A phenylalanine on a short helix, next to the edge of a strand, marked the site at which a nanobody was modelled against a DUF721 domain-containing protein from candidate-phyla bacteria. All structures and outcomes here were computed, not measured.

Target sequence: MNEPVHISLILKKVMEQVEKKLVENSITEDINWEKIVGEDLAKGSKVVGKKGKKLIVKVADTCYMFELNRMKNIIIDKVNLKSKIQISDIKIIVSLEEF

Starting nanobody: QVQLVESGGGLVQPGGSLRLSCAASGSIFRYALRGWYRQAPGKQRELVAHISSRGFTFYADSVKGRFTISRDNAKNTVYLQMNSLKPEDTAVYYCNEKRAEQVSPGVYYGFSGASWGQGTQVTVSS

Predicted structure:
């Protein structure tokens, strides 16, 4: 069987590419994530990128994924109101390696 | 597959307390989201509280300060301590487990489904 470590390294590189795109996008605009989702949710989540009109958010575990999904439309409205970035969706990814 | 068994329901007077338990057996998933929902007659099932594998908790506004969710990982059991019970807390209480869908090793997106217990009745009445 293939070892999980090899696949994990590929995924790590993908996540690094996503974070680079967030840095590039934030050169023009900043998202104050904590002000959008509140302190409790921000301690277990962060924006890591944007692909087209989709914001990419990494979360620490499934509790954060569930809560952010429940609030998805509210978060979209707040991002569109409080920033120059315009989004239509949020993709929420649980990643075990960064939290 | 996981099997969930609730216990601890019953009849209690307003202001009383109950502790619900939800024991999990079978296939245990490390990153499962465990929670309690309730359904009163004629109403939709609603979230009461949930707890992550890392101990992060969320509560419905209607129960904040009165209910506490906790877990005992050694027993694979999640608890709901219900204090200061009100008649509007009367419902069938269900525990559940939601499992994240793995899209790549170490990366999860969405939930692949939920497992539910059979429910336990809580009745708060004079």
């Amino acid at each position: 069987m293939n070892e999980p470590v090899h696949i994990s390294l590929i995924l790590k590189k993908v996540m690094e590419q996503v974070e680079k795109k967030l840095v590039e996008n934030s050169i023009t605009e900043d998202i104050n994530w904590e002000k959008i989702v509140g302190e409790d949710l921000a301690k277990g989540s962060k924006v890591v990128g944007k692909k087209g009109k989709k914001l990419i958010v990494k979360v620490a575990d499934t509790c954060y994924m569930f809560e952010l999904n429940r609030m998805k439309n509210i978060i979209i409205d707040k991002v569109n109101l409080k920033s120059k970035i315009q989004i239509s969706d949020i993709k929420i990814i649980v990643s075990l390696e960064e939290f | 597959q996981v099997q969930l068994v609730e216990s601890g329901g019953g009849l209690v007077q307003p202001g009383g307390s109950l502790r619900l338990s939800c024991a999990a057996s079978g296939s245990i998933f490390r990153y499962a989201l465990r929670g309690w929902y309730r359904q009163a007659p004629g109403k939709q099932r609603e979230l009461v509280a949930h707890i992550s594998s890392r101990g992060f908790t969320f509560y419905a506004d209607s129960v904040k300060g009165r209910f506490t969710i906790s877990r005992d990982n050694a027993k694979n059991t999640v608890y709901l301590q219900m204090n200061s019970l009100k008649p509007e807390d009367t419902a069938v209480y269900y525990c559940n487990e939601k499992r994240a869908e793995q899209v790549s090793p170490g990366v999860y997106y969405g939930f692949s489904g939920a497992s539910w217990g059979q429910g336990t009745q809580v009745t708060v009445s004079s």

Numbering runs sequentially along each chain, not by an antibody scheme. The nanobody's CDR1 and CDR2 met the target helix spanning Thr62 to Arg70, including that phenylalanine, Phe66, while CDR3 also reached the strand from Lys91 to Ser95. Every replacement was made in the binder, and each variant was compared with the parent sequence, the best design up to that point.

## Variant 1: L33S and F111G

Carrying L33S and F111G, the complex appeared less stable than the parent's in the prediction. Leu33 in CDR1 had rested against target Thr62, Cys63 and Phe66, and Phe111 in CDR3 against target Thr62, Met65 and Phe66. No reliable pose emerged, perhaps because the smaller residues left that helix uncovered.

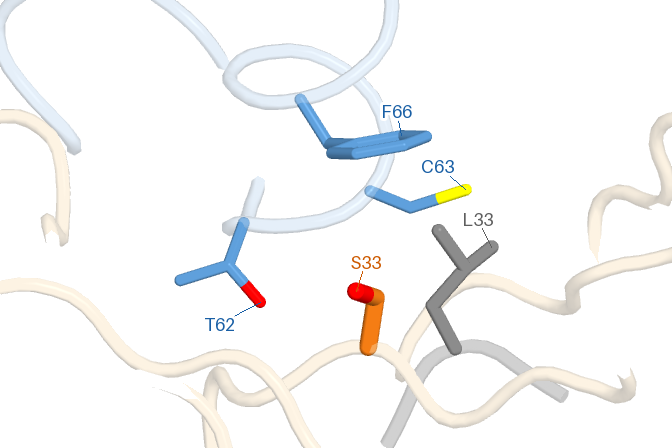
L33S beside target Thr62, Cys63 and Phe66, with the old side chain gray, the new one orange and target residues blue. Each close-up shows one of several predicted models, with close polar atoms joined by dashes; the text follows the consensus of the predictions, so the two can differ.

## Variant 2: R54W and G110V

For binding the target, R54W with G110V was predicted to be inferior to the parent sequence. Arg54 in CDR2 had hydrogen-bonded to the backbone of target Ala60, and Gly110 in CDR3 had grazed target Met65. The variant could not be placed with confidence, so the cause remained uncertain.

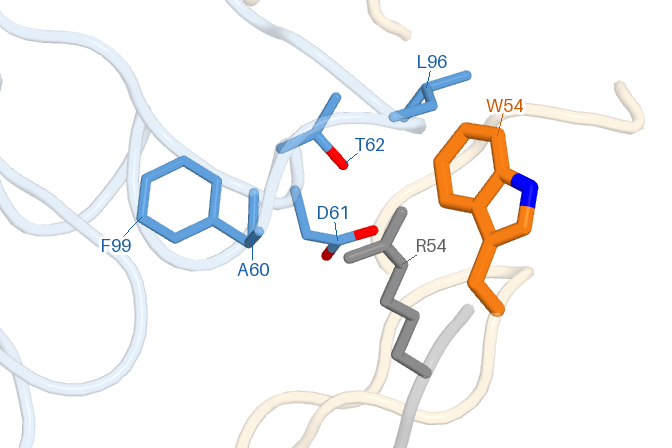
R54W near target Ala60, Asp61 and Leu96.

## Variant 3: F56R and V103I

F56R and V103I yielded a binder predicted to be tighter. In CDR2, Arg56 kept the phenylalanine's packing against target Cys63 and Tyr64, adding a hydrogen bond to Tyr64 and salt bridges to Asp40 and Glu67. A long, positive side chain plausibly suited these acidic surroundings.

In CDR3, Val103 had made no lasting contact, whereas Ile103 lay against target Ser8 and Leu11 and formed a backbone hydrogen bond with Lys12. Either replacement could have helped, and both were carried forward.

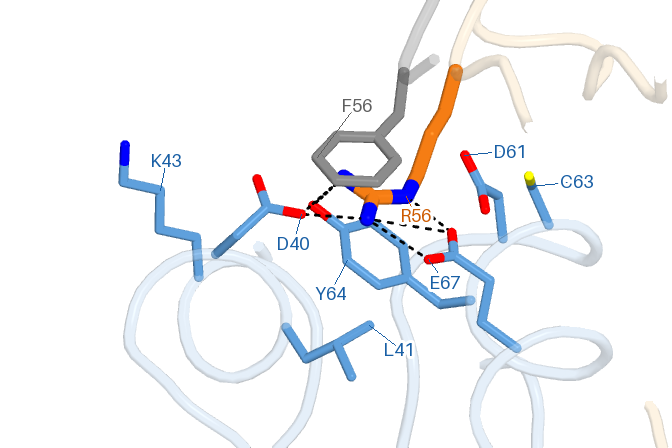
F56R among target Asp40, Cys63, Tyr64 and Glu67.

## Variant 4: S52K and F111Q

With S52K and F111Q, the modelled complex appeared far less stable, and its pose was unreliable. Ser52 in CDR2 had fitted against target Asp61 and Cys63, hydrogen-bonding to the aspartate. Lysine may have been too long there despite its complementary charge, or glutamine too polar to cover target Met65 and Phe66.

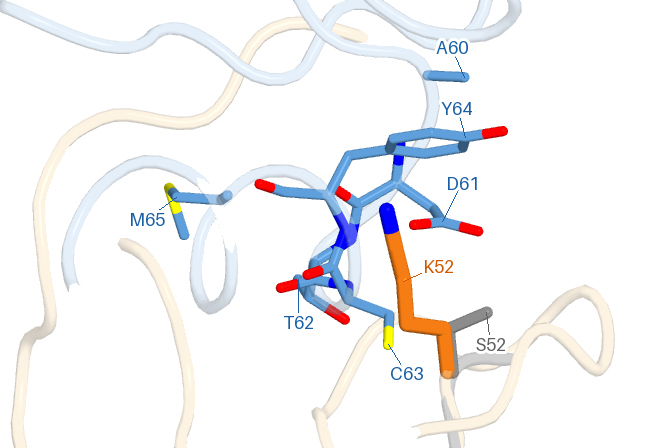
S52K laid onto the parent's pose, near target Asp61 and Cys63.

## Variant 5: Y108F and G110A

Y108F and G110A left predicted binding about on par with the parent sequence. Phe108 in CDR3 kept the backbone hydrogen bond to target Val94, which needs no hydroxyl, but lost its packing on Leu96. Ala110, like glycine, only brushed target Met65 and Ile92. Neither replacement was kept.

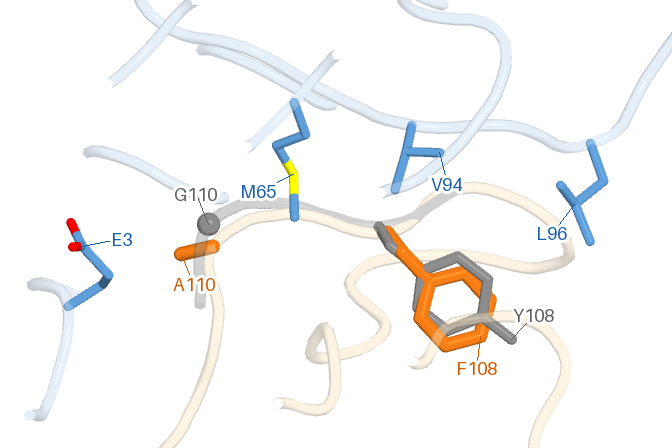
Y108F and G110A near target Met65, Val94 and Leu96.

## Variant 6: R54Y and G110Y

Applied to the parent sequence, R54Y and G110Y gave a much looser predicted binder, with no dependable pose. Arg54 had been hydrogen-bonding to the backbones of target Ala60 and Leu96. As in variant 2, an aromatic ring may have been a poor substitute, or a bulky residue at 110 may have disturbed CDR3.

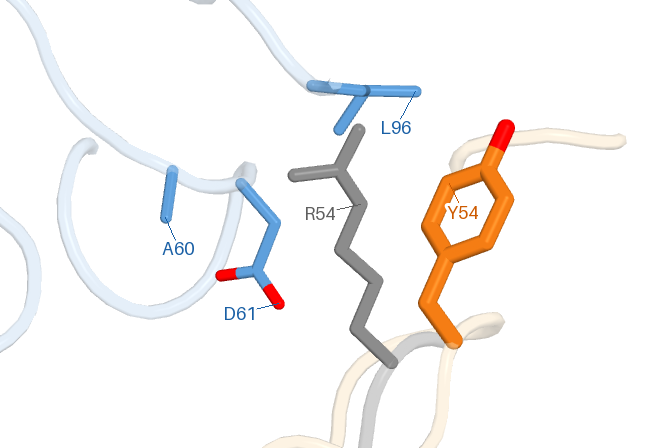
R54Y near target Ala60, Asp61 and Leu96.

## Variant 7: Y31I and L33E

Carrying Y31I and L33E, the computed complex appeared far more stable. Ile31 in CDR1 took over the tyrosine's contact with target Leu96. Glu33 still leaned on target Cys63 and Phe66, but also hydrogen-bonded to Thr62 and the Cys63 backbone. Backbone NH groups at the start of a helix lack partners within it, which may explain why a carboxylate suited this spot.

Binder His50 also regained a hydrogen bond to target Glu67, lost in variant 3, while Arg56 gave up its bridge to Asp40. Both replacements entered the parent sequence.

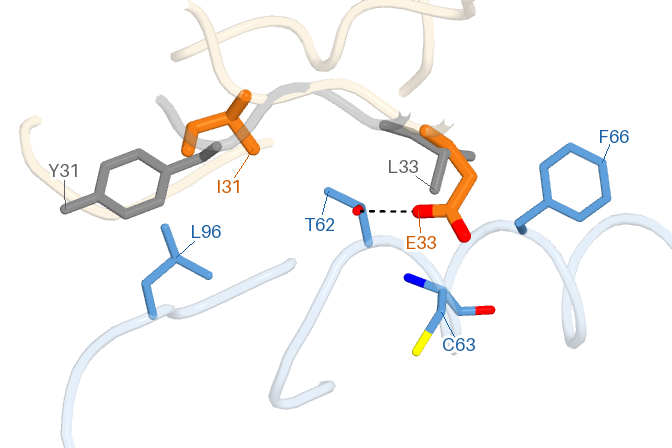
L33E and Y31I with target Thr62, Cys63, Phe66 and Leu96.

## Variant 8: E33L and H50Q

E33L and H50Q made the binder far inferior to the parent sequence in predicted binding. Leucine restored the old packing but could not make glutamate's hydrogen bonds. His50 in CDR2 had touched target Cys63, Phe66 and Glu67, whereas Gln50 reached only Phe66. Polar anchoring to the helix was thus lost at both positions.

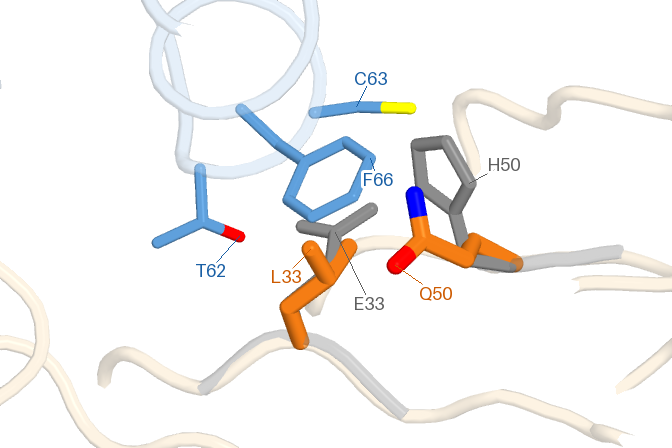
E33L and H50Q near target Thr62, Cys63 and Phe66, with the old binder laid onto the new pose.

## Variant 9: E33L and Y108F

E33L and Y108F together were expected to yield a looser binder. Phe108 retained the backbone bond to target Val94 and the contact with Leu96, though it no longer packed against Val94. Since Y108F had been tolerated in variant 5, the missing Glu33 hydrogen bonds seemed the likelier cause.

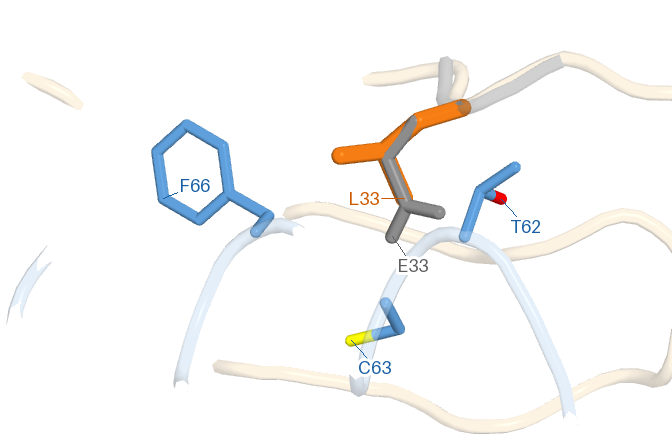
E33L beside target Thr62, Cys63 and Phe66, with the old binder laid onto the new pose.

## Variant 10: R56S and Y109F

With R56S and Y109F, the predicted complex appeared far less stable. Arg56, which in this parent formed a salt bridge with target Asp61 and lay across Cys63 and Tyr64, became a serine touching only Cys63. Tyr109 in CDR3 had packed against and hydrogen-bonded to target Lys91; without the hydroxyl, the ring met Leu11 instead. Binder Glu33 also lost its hold on target Cys63 and Phe66.

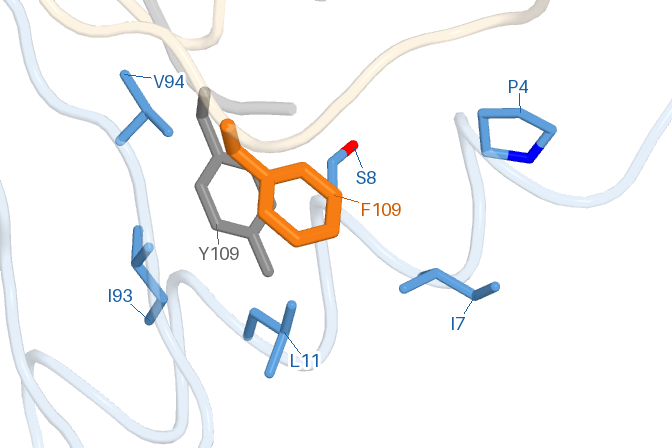
Y109F near target Ile7, Leu11 and Ile93, with the old binder laid onto the new pose.

## Variant 11: E33L and R56F

In terms of predicted binding, E33L and R56F made the binder inferior to the parent sequence. Both restored starting residues that still packed well, Leu33 against target Thr62, Cys63 and Phe66, and Phe56 against target Asp61, Cys63 and Tyr64. Their hydrogen bonds and salt bridge were gone, however, suggesting that packing alone served this patch less well.

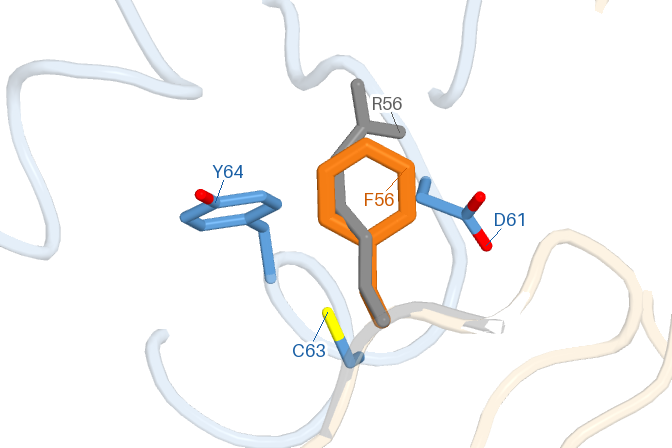
R56F beside target Asp61, Cys63 and Tyr64, with the old binder laid onto the new pose.

## Variant 12: Y108F and F111I

Y108F and F111I produced a far looser binder in the model, without a trustworthy pose. Given the earlier tolerance of Phe108, suspicion fell on position 111. Isoleucine is hydrophobic, but its shorter, branched shape may not have covered target Thr62, Met65 and Phe66 as the flat ring had.

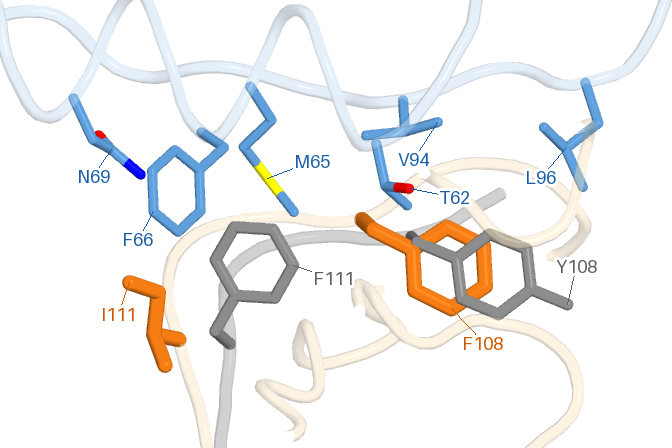
Y108F and F111I laid onto the parent's pose, near target Met65, Phe66, Val94 and Leu96.

## Variant 13: F58N and Y109H

Carrying F58N and Y109H, the complex was predicted to be far less stable, and its arrangement was uncertain. Phe58 in CDR2 had spanned target Leu41, Cys63, Tyr64 and Glu67, a broad surface for a small, polar asparagine to cover. His109 may also have been too short to reach target Lys91.

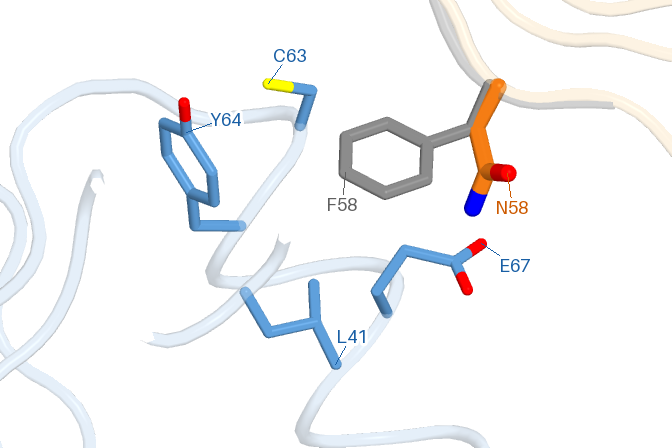
F58N laid onto the parent's pose, near target Leu41, Cys63, Tyr64 and Glu67.

## Variant 14: F58Y and Y109R

F58Y and Y109R left the binder inferior in predicted binding. Tyr58 left target Leu41 and Tyr64 for Phe66 and Arg70. Arg109 lost target Lys91, possibly through charge repulsion, and only skimmed Leu96. The pose shifted, bringing binder Glu33 close to the like-charged target Asp61.

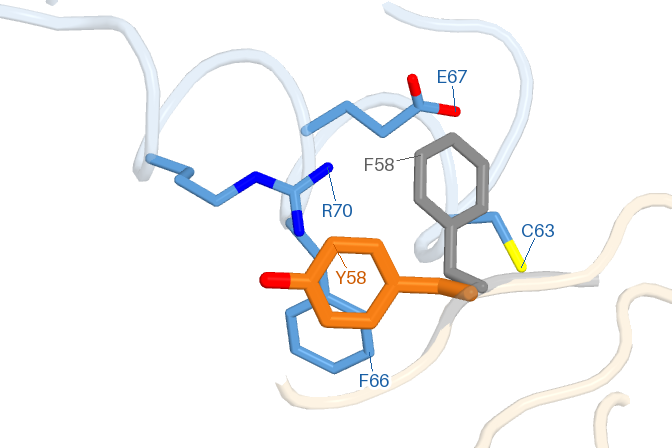
F58Y near target Cys63, Phe66, Glu67 and Arg70, with the old binder laid onto the new pose.

## Variant 15: K98F and Y108F

K98F and Y108F, applied to this binder, were predicted to loosen it greatly. Lys98 in CDR3 had lain against target Phe66, but the new phenylalanine found no stable contact. The pose shifted, Phe108 lost the backbone bond to target Val94, and binder Glu33 again approached target Asp61. Phe108 had kept that bond in variants 5 and 9, pointing to K98F as the more probable disruption.

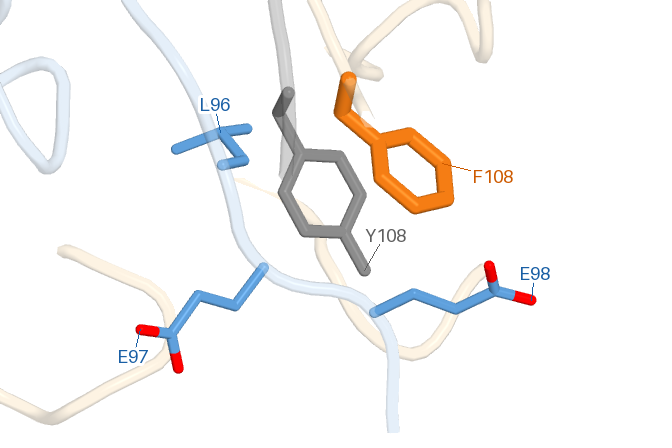
Y108F near target Leu96, Glu97 and Glu98, with the old binder laid onto the new pose.

## Variant 16: E101L and G113D

With E101L and G113D, the modelled complex appeared more stable. Neither CDR3 position touched the target consistently before or after, so contacts did not explain the gain, although an effect on loop shape was conceivable. Both replacements were carried forward.

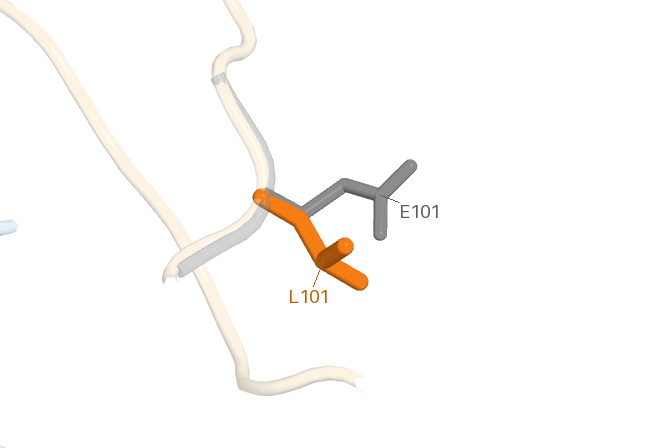
E101L, with the old binder laid onto the new pose and no target residue close enough to be drawn.

## Variant 17: K98T and V107M

For predicted binding, K98T and V107M made the binder far inferior to the parent sequence. Lys98 had lightly touched target Phe66, and Val107 in CDR3 target Ile93 and Val94; neither new residue kept a regular contact. Binder Ile31 also lost target Leu96, and Glu33 lost target Cys63, hinting that these peripheral positions helped seat the other loops.

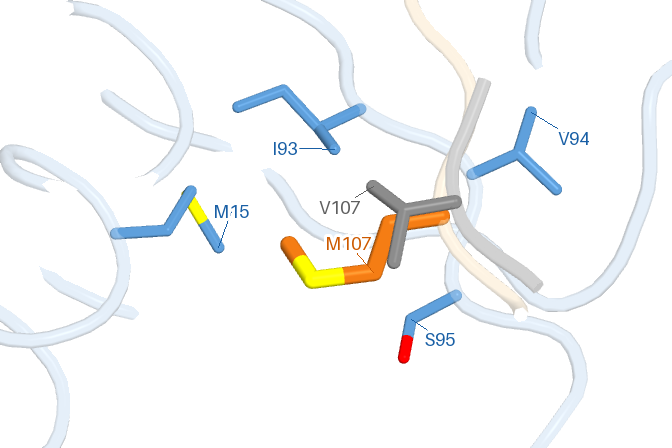
V107M near target Met15, Ile93, Val94 and Ser95.

## What the target asked of a binder

The best design was variant 16, predicted to bind far better than the start, with a confidently modelled interface. It carried Y31I, L33E, F56R, E101L, V103I and G113D.

Final nanobody: QVQLVESGGGLVQPGGSLRLSCAASGSIFRIAERGWYRQAPGKQRELVAHISSRGRTFYADSVKGRFTISRDNAKNTVYLQMNSLKPEDTAVYYCNEKRALQISPGVYYGFSDASWGQGTQVTVSS

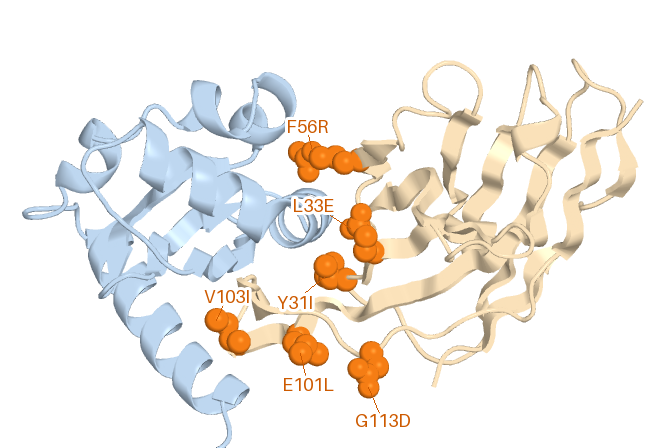
The final complex, with the target pale blue, the binder pale orange and side chains differing from the start as orange spheres.

Replacements came in pairs, so individual preferences remained inferences. On the target helix, the predictions favored packing combined with polar anchors: binder Glu33 at target Thr62 and Cys63, His50 at Glu67, and a small Ser52 and long, positive Arg56 at Asp61. They favored phenylalanine at binder 111 over target Met65 and Phe66, and at binder 58 over target Leu41 and Tyr64.

Along the target strand, the favored binder paired the backbone of residue 108 with target Val94, offered the Tyr109 hydroxyl to target Lys91, and set hydrophobic Ile31 against target Leu96. The predictions argued against removing the polar anchors, shrinking Phe58 or Phe111, combining an aromatic residue at 54 with bulk at 110, and replacing binder Lys98 merely because its contact looked slight.